The target is a bacterial YlbF family regulator.

Target sequence: MDTRVEAQKLAKEVFVKLLECGTEIDEYYRKYRELRLLEDKSPSFQTALINVEHAFFMVVQSMNILKEQLKLLEVAAKKQEIE

Starting minibinder sequence: MSEVQKIKLAFLEEAIGLLGMLIRFKENVEENGGGSPSAKEIAKILEKIQSRIIEQIKIVIKYLN

Predicted starting complex, target first:
Amino acid sequence: MDTRVEAQKLAKEVFVKLLECGTEIDEYYRKYRELRLLEDKSPSFQTALINVEHAFFMVVQSMNILKEQLKLLEVAAKKQEIE
Amino acid sequence: MSEVQKIKLAFLEEAIGLLGMLIRFKENVEENGGGSPSAKEIAKILEKIQSRIIEQIKIVIKYLN
Repeated sequence: MDTRVEAQKLAKEVFVKLLECGTEIDEYYRKYRELRLLEDKSPSFQTALINVEHAFFMVVQSMNILKEQLKLLEVAAKKQEIE
Repeated sequence: MSEVQKIKLAFLEEAIGLLGMLIRFKENVEENGGGSPSAKEIAKILEKIQSRIIEQIKIVIKYLN
């Protein structure tokens, strides 16, 4: 299997997985928000939860970056095919 | 380095960085949650996200050559 076919297969396979992850992330964030509202948290646990909130934001940003990288990979693979 | 190879490496760099952050934050929740049910469930959520990111990394590594 040549490099261009492998890159296209890779991009498709990973893109499907990222779409599945995106749906799950939204559900996980809603659950995290529910859990975060529970009382009786130590100050250090509250600080840790602020970091978790940041992590959800960073996961969403990173997923968008990863999706863009897959689009670029597909384009780059087609360009290598012509050259 | 080819454009295809550069993009694969950029993907891995981003994904590995994200994984490292998720690992650290899960540990932080576990260390500071006092064993509470909410801390355990949040740690499970972070672990599931880690697993999805690891899956992506493994796929890209499989196609590095």

All structures and changes in binding described here are computed, not measured.

I49L: predicted binding deteriorates versus the starting design, which remains the incumbent. On the binder's second helix, I49 lies against target I25, Y28, F56 and V59, whereas leucine keeps only Y28. Moving the side chain's branch point appears to loosen its fit in this hydrophobic patch.

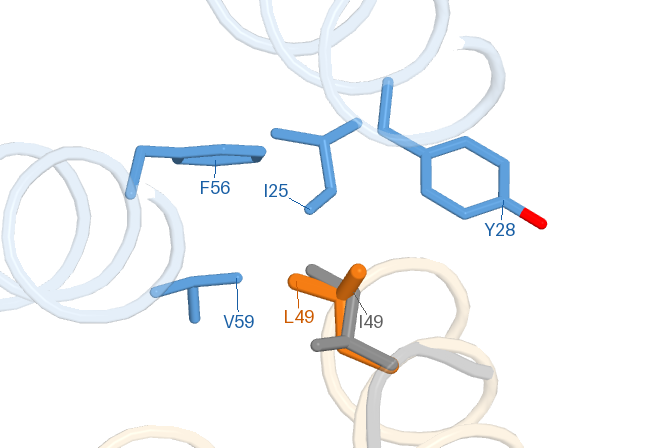
I49L beside target I25, Y28, F56 and V59, with the old side chain gray, the new one orange and target residues blue. Only one of the repeated predictions is pictured each time, with dashes for its possible hydrogen bonds; the discussion ignores those that don't recur across predictions.

Relative to the incumbent, V60F is predicted to bind about the same. V60, on the second helix, only grazes target L10 and V14, while phenylalanine rests against both and reaches L70. The extra nonpolar contact brings no clear benefit, and valine stays.

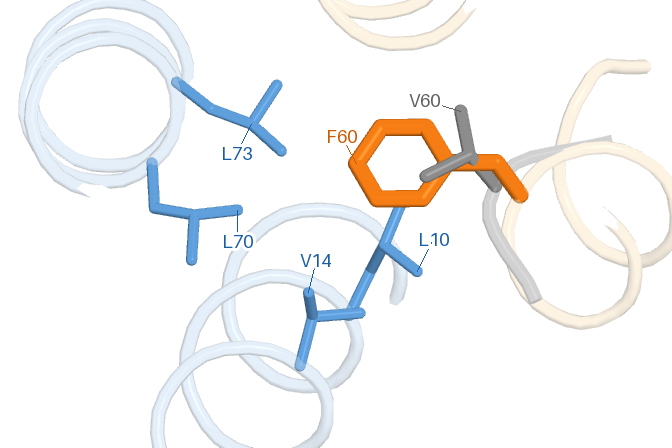
V60F with target L10, V14, L70 and L73.

The Y63F design's modelled binding underperforms the incumbent's. Near the end of the second helix, either ring meets target E6 and L10, so the local contacts do not explain the cost of removing the hydroxyl. Tyrosine is retained.

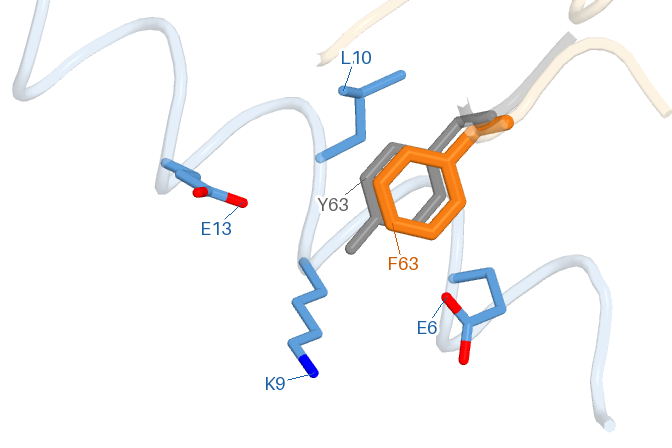
Y63F with target E6, K9, L10 and E13.

The F11M design is predicted to be a far better binder than the incumbent, and takes its place. On the first helix, methionine touches the same target residues as phenylalanine: V14, L66, Q69 and L70. Its flexible chain may fit this largely hydrophobic site more comfortably than a rigid ring. Elsewhere, binder K62 gains a salt bridge to target E13 and binder Y63 also reaches E13, while some other second-helix contacts lapse, so the cause may not be purely local.

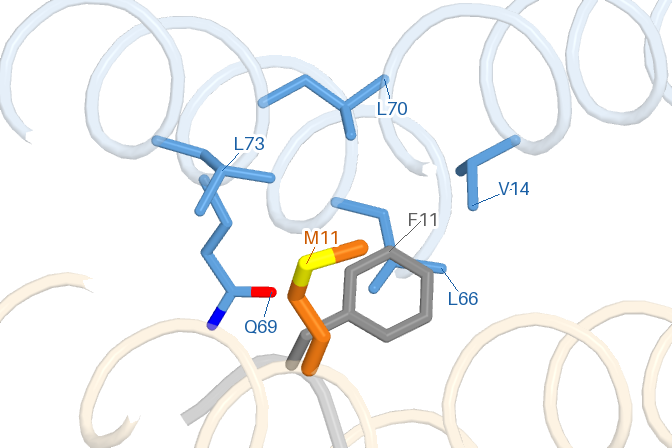
F11M with target V14, L66, Q69, L70 and L73.

I49L, now alongside M11: computed binding holds steady versus the incumbent. Here isoleucine contacts target I25, Y28 and F56, and leucine gives up only I25. Keeping F56 may be why the mutation is tolerated this time, but it is not carried forward.

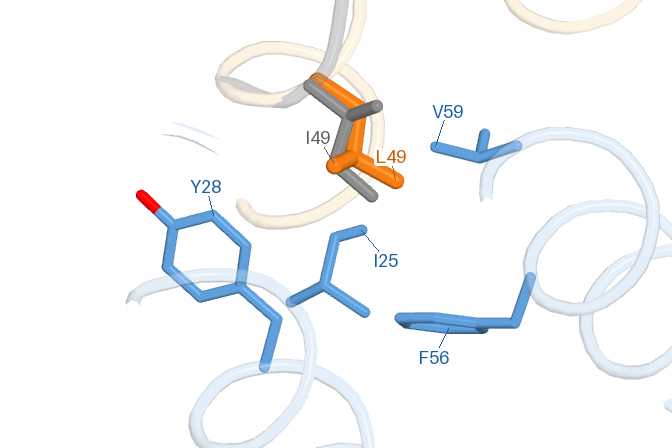
I49L in the M11 background, with target I25, Y28, F56 and V59.

Relative to the incumbent, N28I is expected to bind far worse, and is dropped. Late in the first helix, asparagine sits against target A48, while isoleucine meets target N51 instead. Its binder neighbours lose contacts too: M21 with target A55, F25 with target N51, and N32 its hydrogen bond to target S44. A branched, nonpolar side chain here plausibly disturbs the seating of this whole stretch of helix.

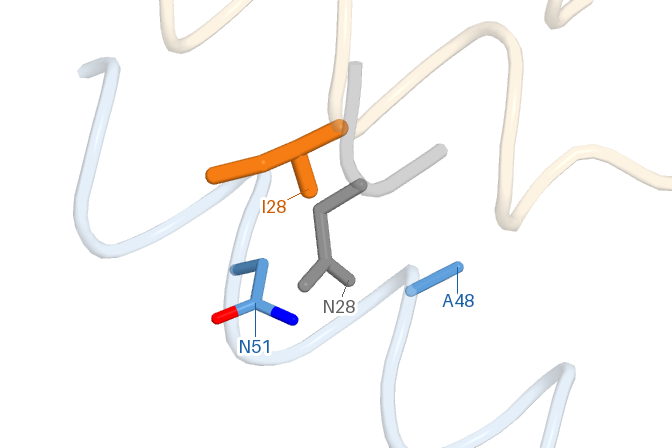
N28I with target A48 and N51.

The Y63V design's predicted binding falls far short of the incumbent's. Binder Y63 now spans target E6, K9, L10 and E13 and hydrogen-bonds to E13. Valine reaches only L10, and the salt bridge from binder K62 to target E13 also disappears. Valine seems too short to cover the helical surface that the ring covers, and tyrosine stays.

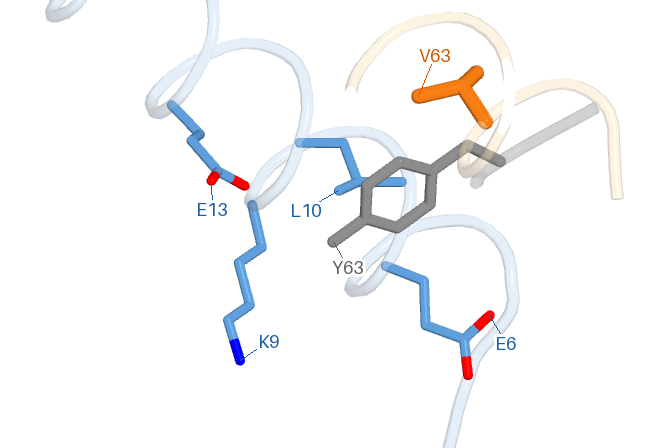
Y63V with target E6, K9, L10 and E13.

The F25T design is modelled as a better binder than the incumbent, and T25 is carried forward with M11. On the first helix, phenylalanine lies against target N51 and A55, whereas threonine contacts V52 and A55. Target N51 now hydrogen-bonds to binder N28, although a hydrogen bond from binder S36 to target E39 is lost. The smaller side chain may fit closer to the target helix while leaving room for the two asparagines to pair.

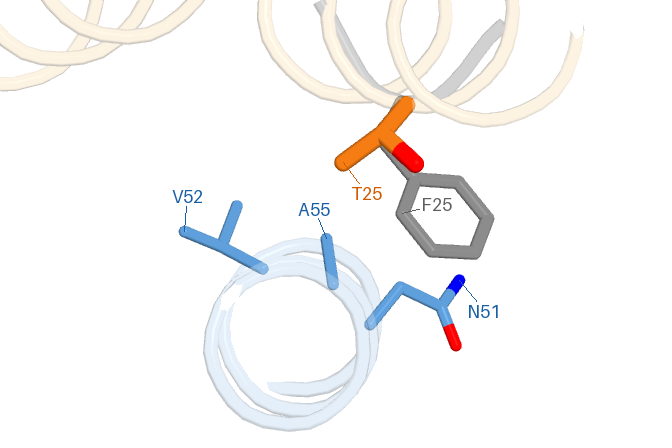
F25T with target N51, V52 and A55.

N28G: predicted binding is about level with the incumbent's. Glycine gives up the hydrogen bond to target N51 and only brushes target A48. That bond therefore looks dispensable, which suggests that isoleucine's penalty comes from its shape or bulk more than from the missing amide. The binder keeps N28.

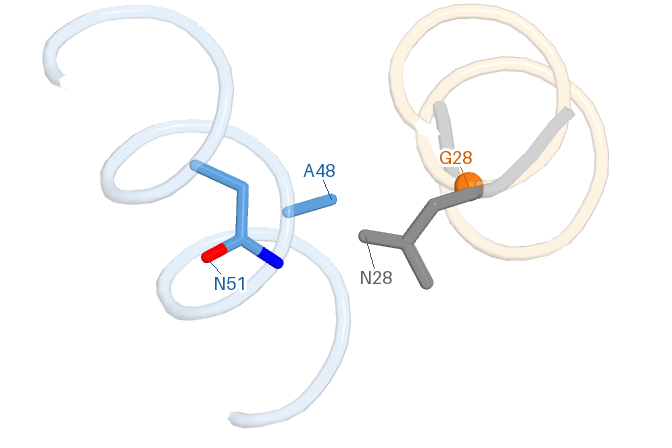
N28G with target A48 and N51.

Relative to the incumbent, A10L is computed to bind about equally well. At this first-helix position, both alanine and leucine make only glancing contact with target Q69. The larger side chain apparently finds nothing to fill at the edge of the interface, and alanine remains.

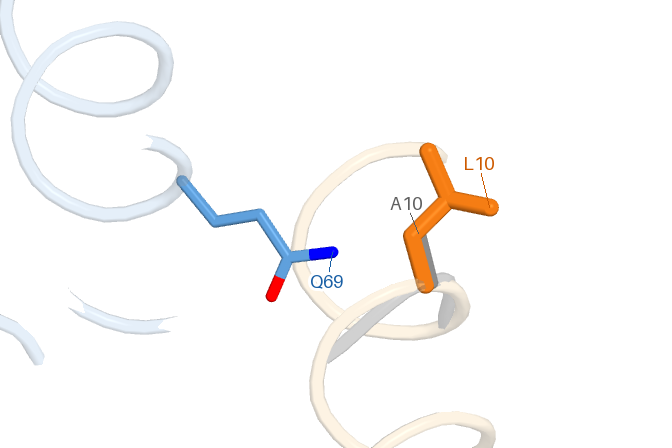
A10L with target Q69.

The I45Q design's modelled binding underperforms the incumbent's by a wide margin. On the second helix, I45 rests against target Y28 and K31. Glutamine keeps only Y28, while binder L46 loses target V52 and binder Y63 loses target E6. A tyrosine ring and the hydrocarbon stem of a lysine offer a nonpolar surface, which probably suits isoleucine better than a polar amide. Isoleucine is kept.

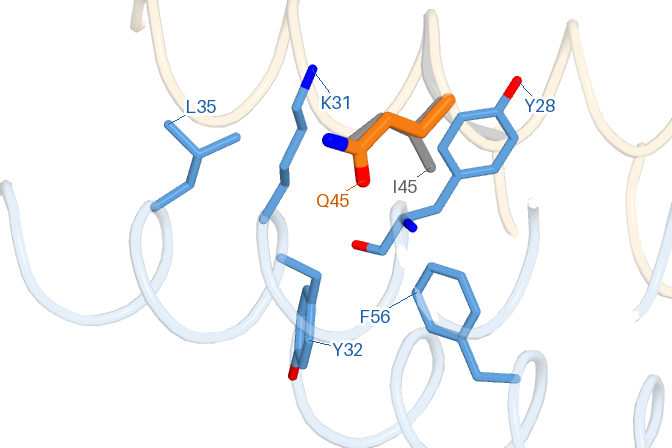
I45Q with target Y28, K31, Y32, L35 and F56.

The Q56I design is predicted to be a better binder than the incumbent, and I56 joins M11 and T25. Glutamine at this second-helix position only skims target V14, K17 and L18. Isoleucine settles against K17 and L18, and binder R52 gains contact with target C21. A hydrophobic side chain likely matches the leucine and the lysine stem well enough to outweigh any repulsion as binder E55 comes close to target E20.

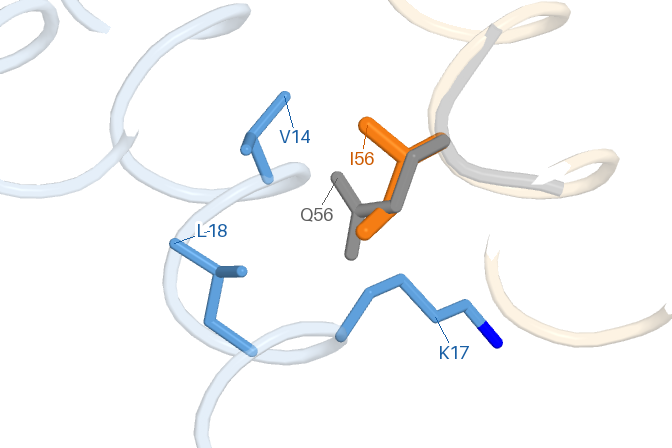
Q56I with target V14, K17 and L18.

L22F: expected binding holds steady versus the incumbent. On the first helix, leucine touches target V59, and phenylalanine adds A55. However, binder T25 loses target A55, binder I49 loses target V59 and binder I56 loses target K17. The ring may largely be taking over surface that its neighbours already cover, and leucine stays.

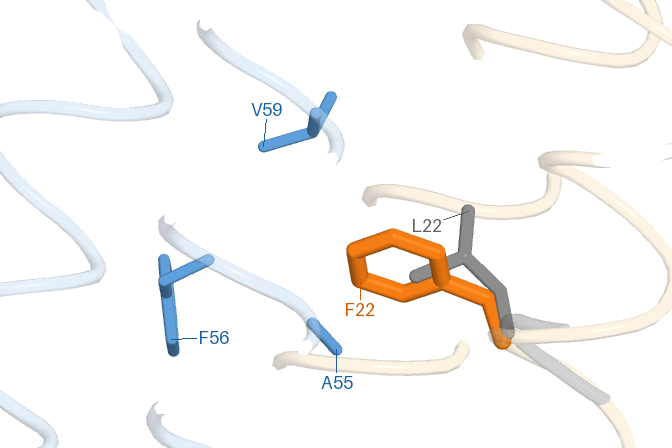
L22F with target A55, F56 and V59.

Relative to the present incumbent, Y63F is predicted to bind about the same. Phenylalanine preserves the contacts with target E6, K9, L10 and E13, losing only the hydrogen bond to E13. Set beside the valine result, this suggests that the ring matters more than the hydroxyl here, although the same mutation is unfavourable in the starting design. Tyrosine is again retained.

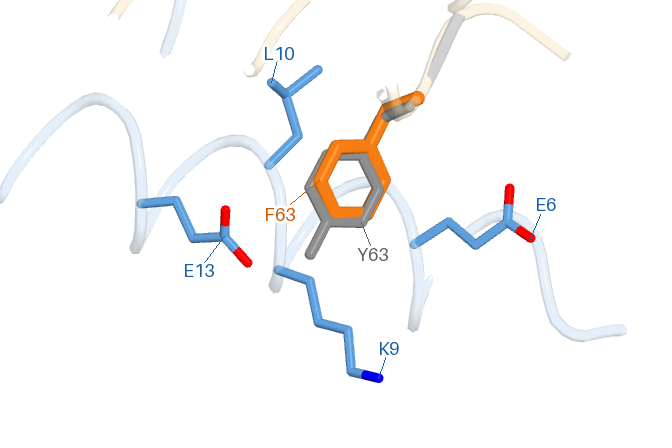
Y63F in the M11, T25 and I56 background, with target E6, K9, L10 and E13.

The I7N design's computed binding parallels the incumbent's. Early in the first helix, isoleucine meets target Q69, L72 and L73, and asparagine still reaches both leucines. The position may be exposed enough to accept a polar group. The mutation is not adopted.

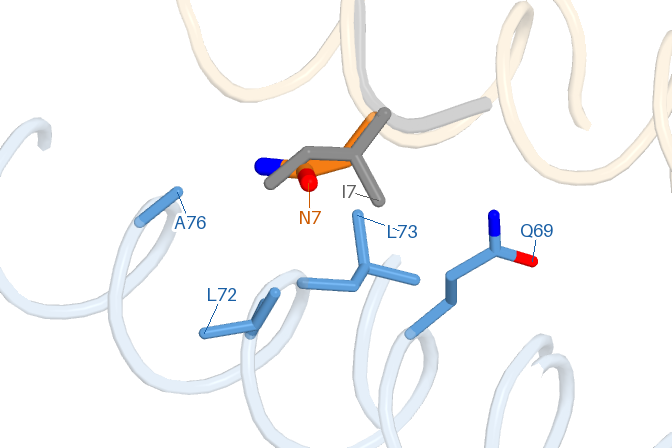
I7N with target Q69, L72, L73 and A76.

The E14G design is predicted to be about as good a binder as the incumbent, which stays in place. On the first helix, E14 hydrogen-bonds to target S62 and lies along S62, I65 and L66. Glycine makes no lasting contact, while binder M11 loses target V14 and binder I56 loses target L18. The contacts do not explain why these losses cost so little.

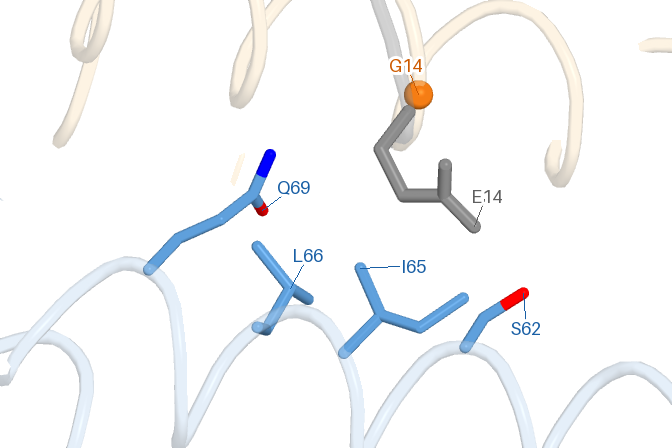
E14G with target S62, I65, L66 and Q69.

The best design overall carries F11M, F25T and Q56I. It is predicted to bind far better than the starting design, and its interface is modelled with confidence.

Final sequence: MSEVQKIKLAMLEEAIGLLGMLIRTKENVEENGGGSPSAKEIAKILEKIQSRIIEIIKIVIKYLN

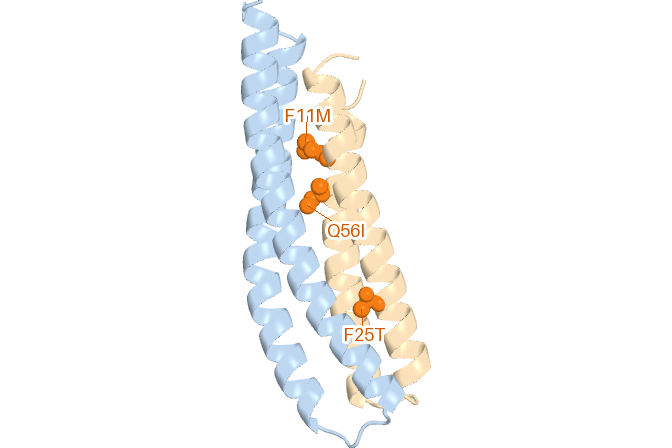
The final complex, with the target pale blue, the binder pale orange and the side chains from F11M, F25T and Q56I as orange spheres.

The predictions favour a binder whose two helices lay well-fitted, mostly nonpolar side chains along the target's helices. On the first helix, they prefer flexible methionine to phenylalanine at binder position 11, facing target V14, L66, Q69 and L70, and small threonine to phenylalanine at 25, facing target V52 and A55. On the second, they prefer isoleucine to glutamine both at 45, against target Y28 and K31, and at 56, against target K17 and L18. They also favour an aromatic ring at binder position 63, spanning target E6, K9, L10 and E13. Tyrosine there and isoleucine at 49 are the safer choices, since phenylalanine and leucine, respectively, are neutral in one background and unfavourable in another.

The changes to avoid most, by prediction, are isoleucine at binder position 28, polar glutamine at 45 and short valine at 63. Extra bulk at 10, 22 or 60 brings no clear gain, while asparagine at 7 and glycine at 14 or 28 are each tolerated alone. Predicted binding to this target seems to depend more on the shape and polarity of a few side chains than on adding contacts wherever they can be made.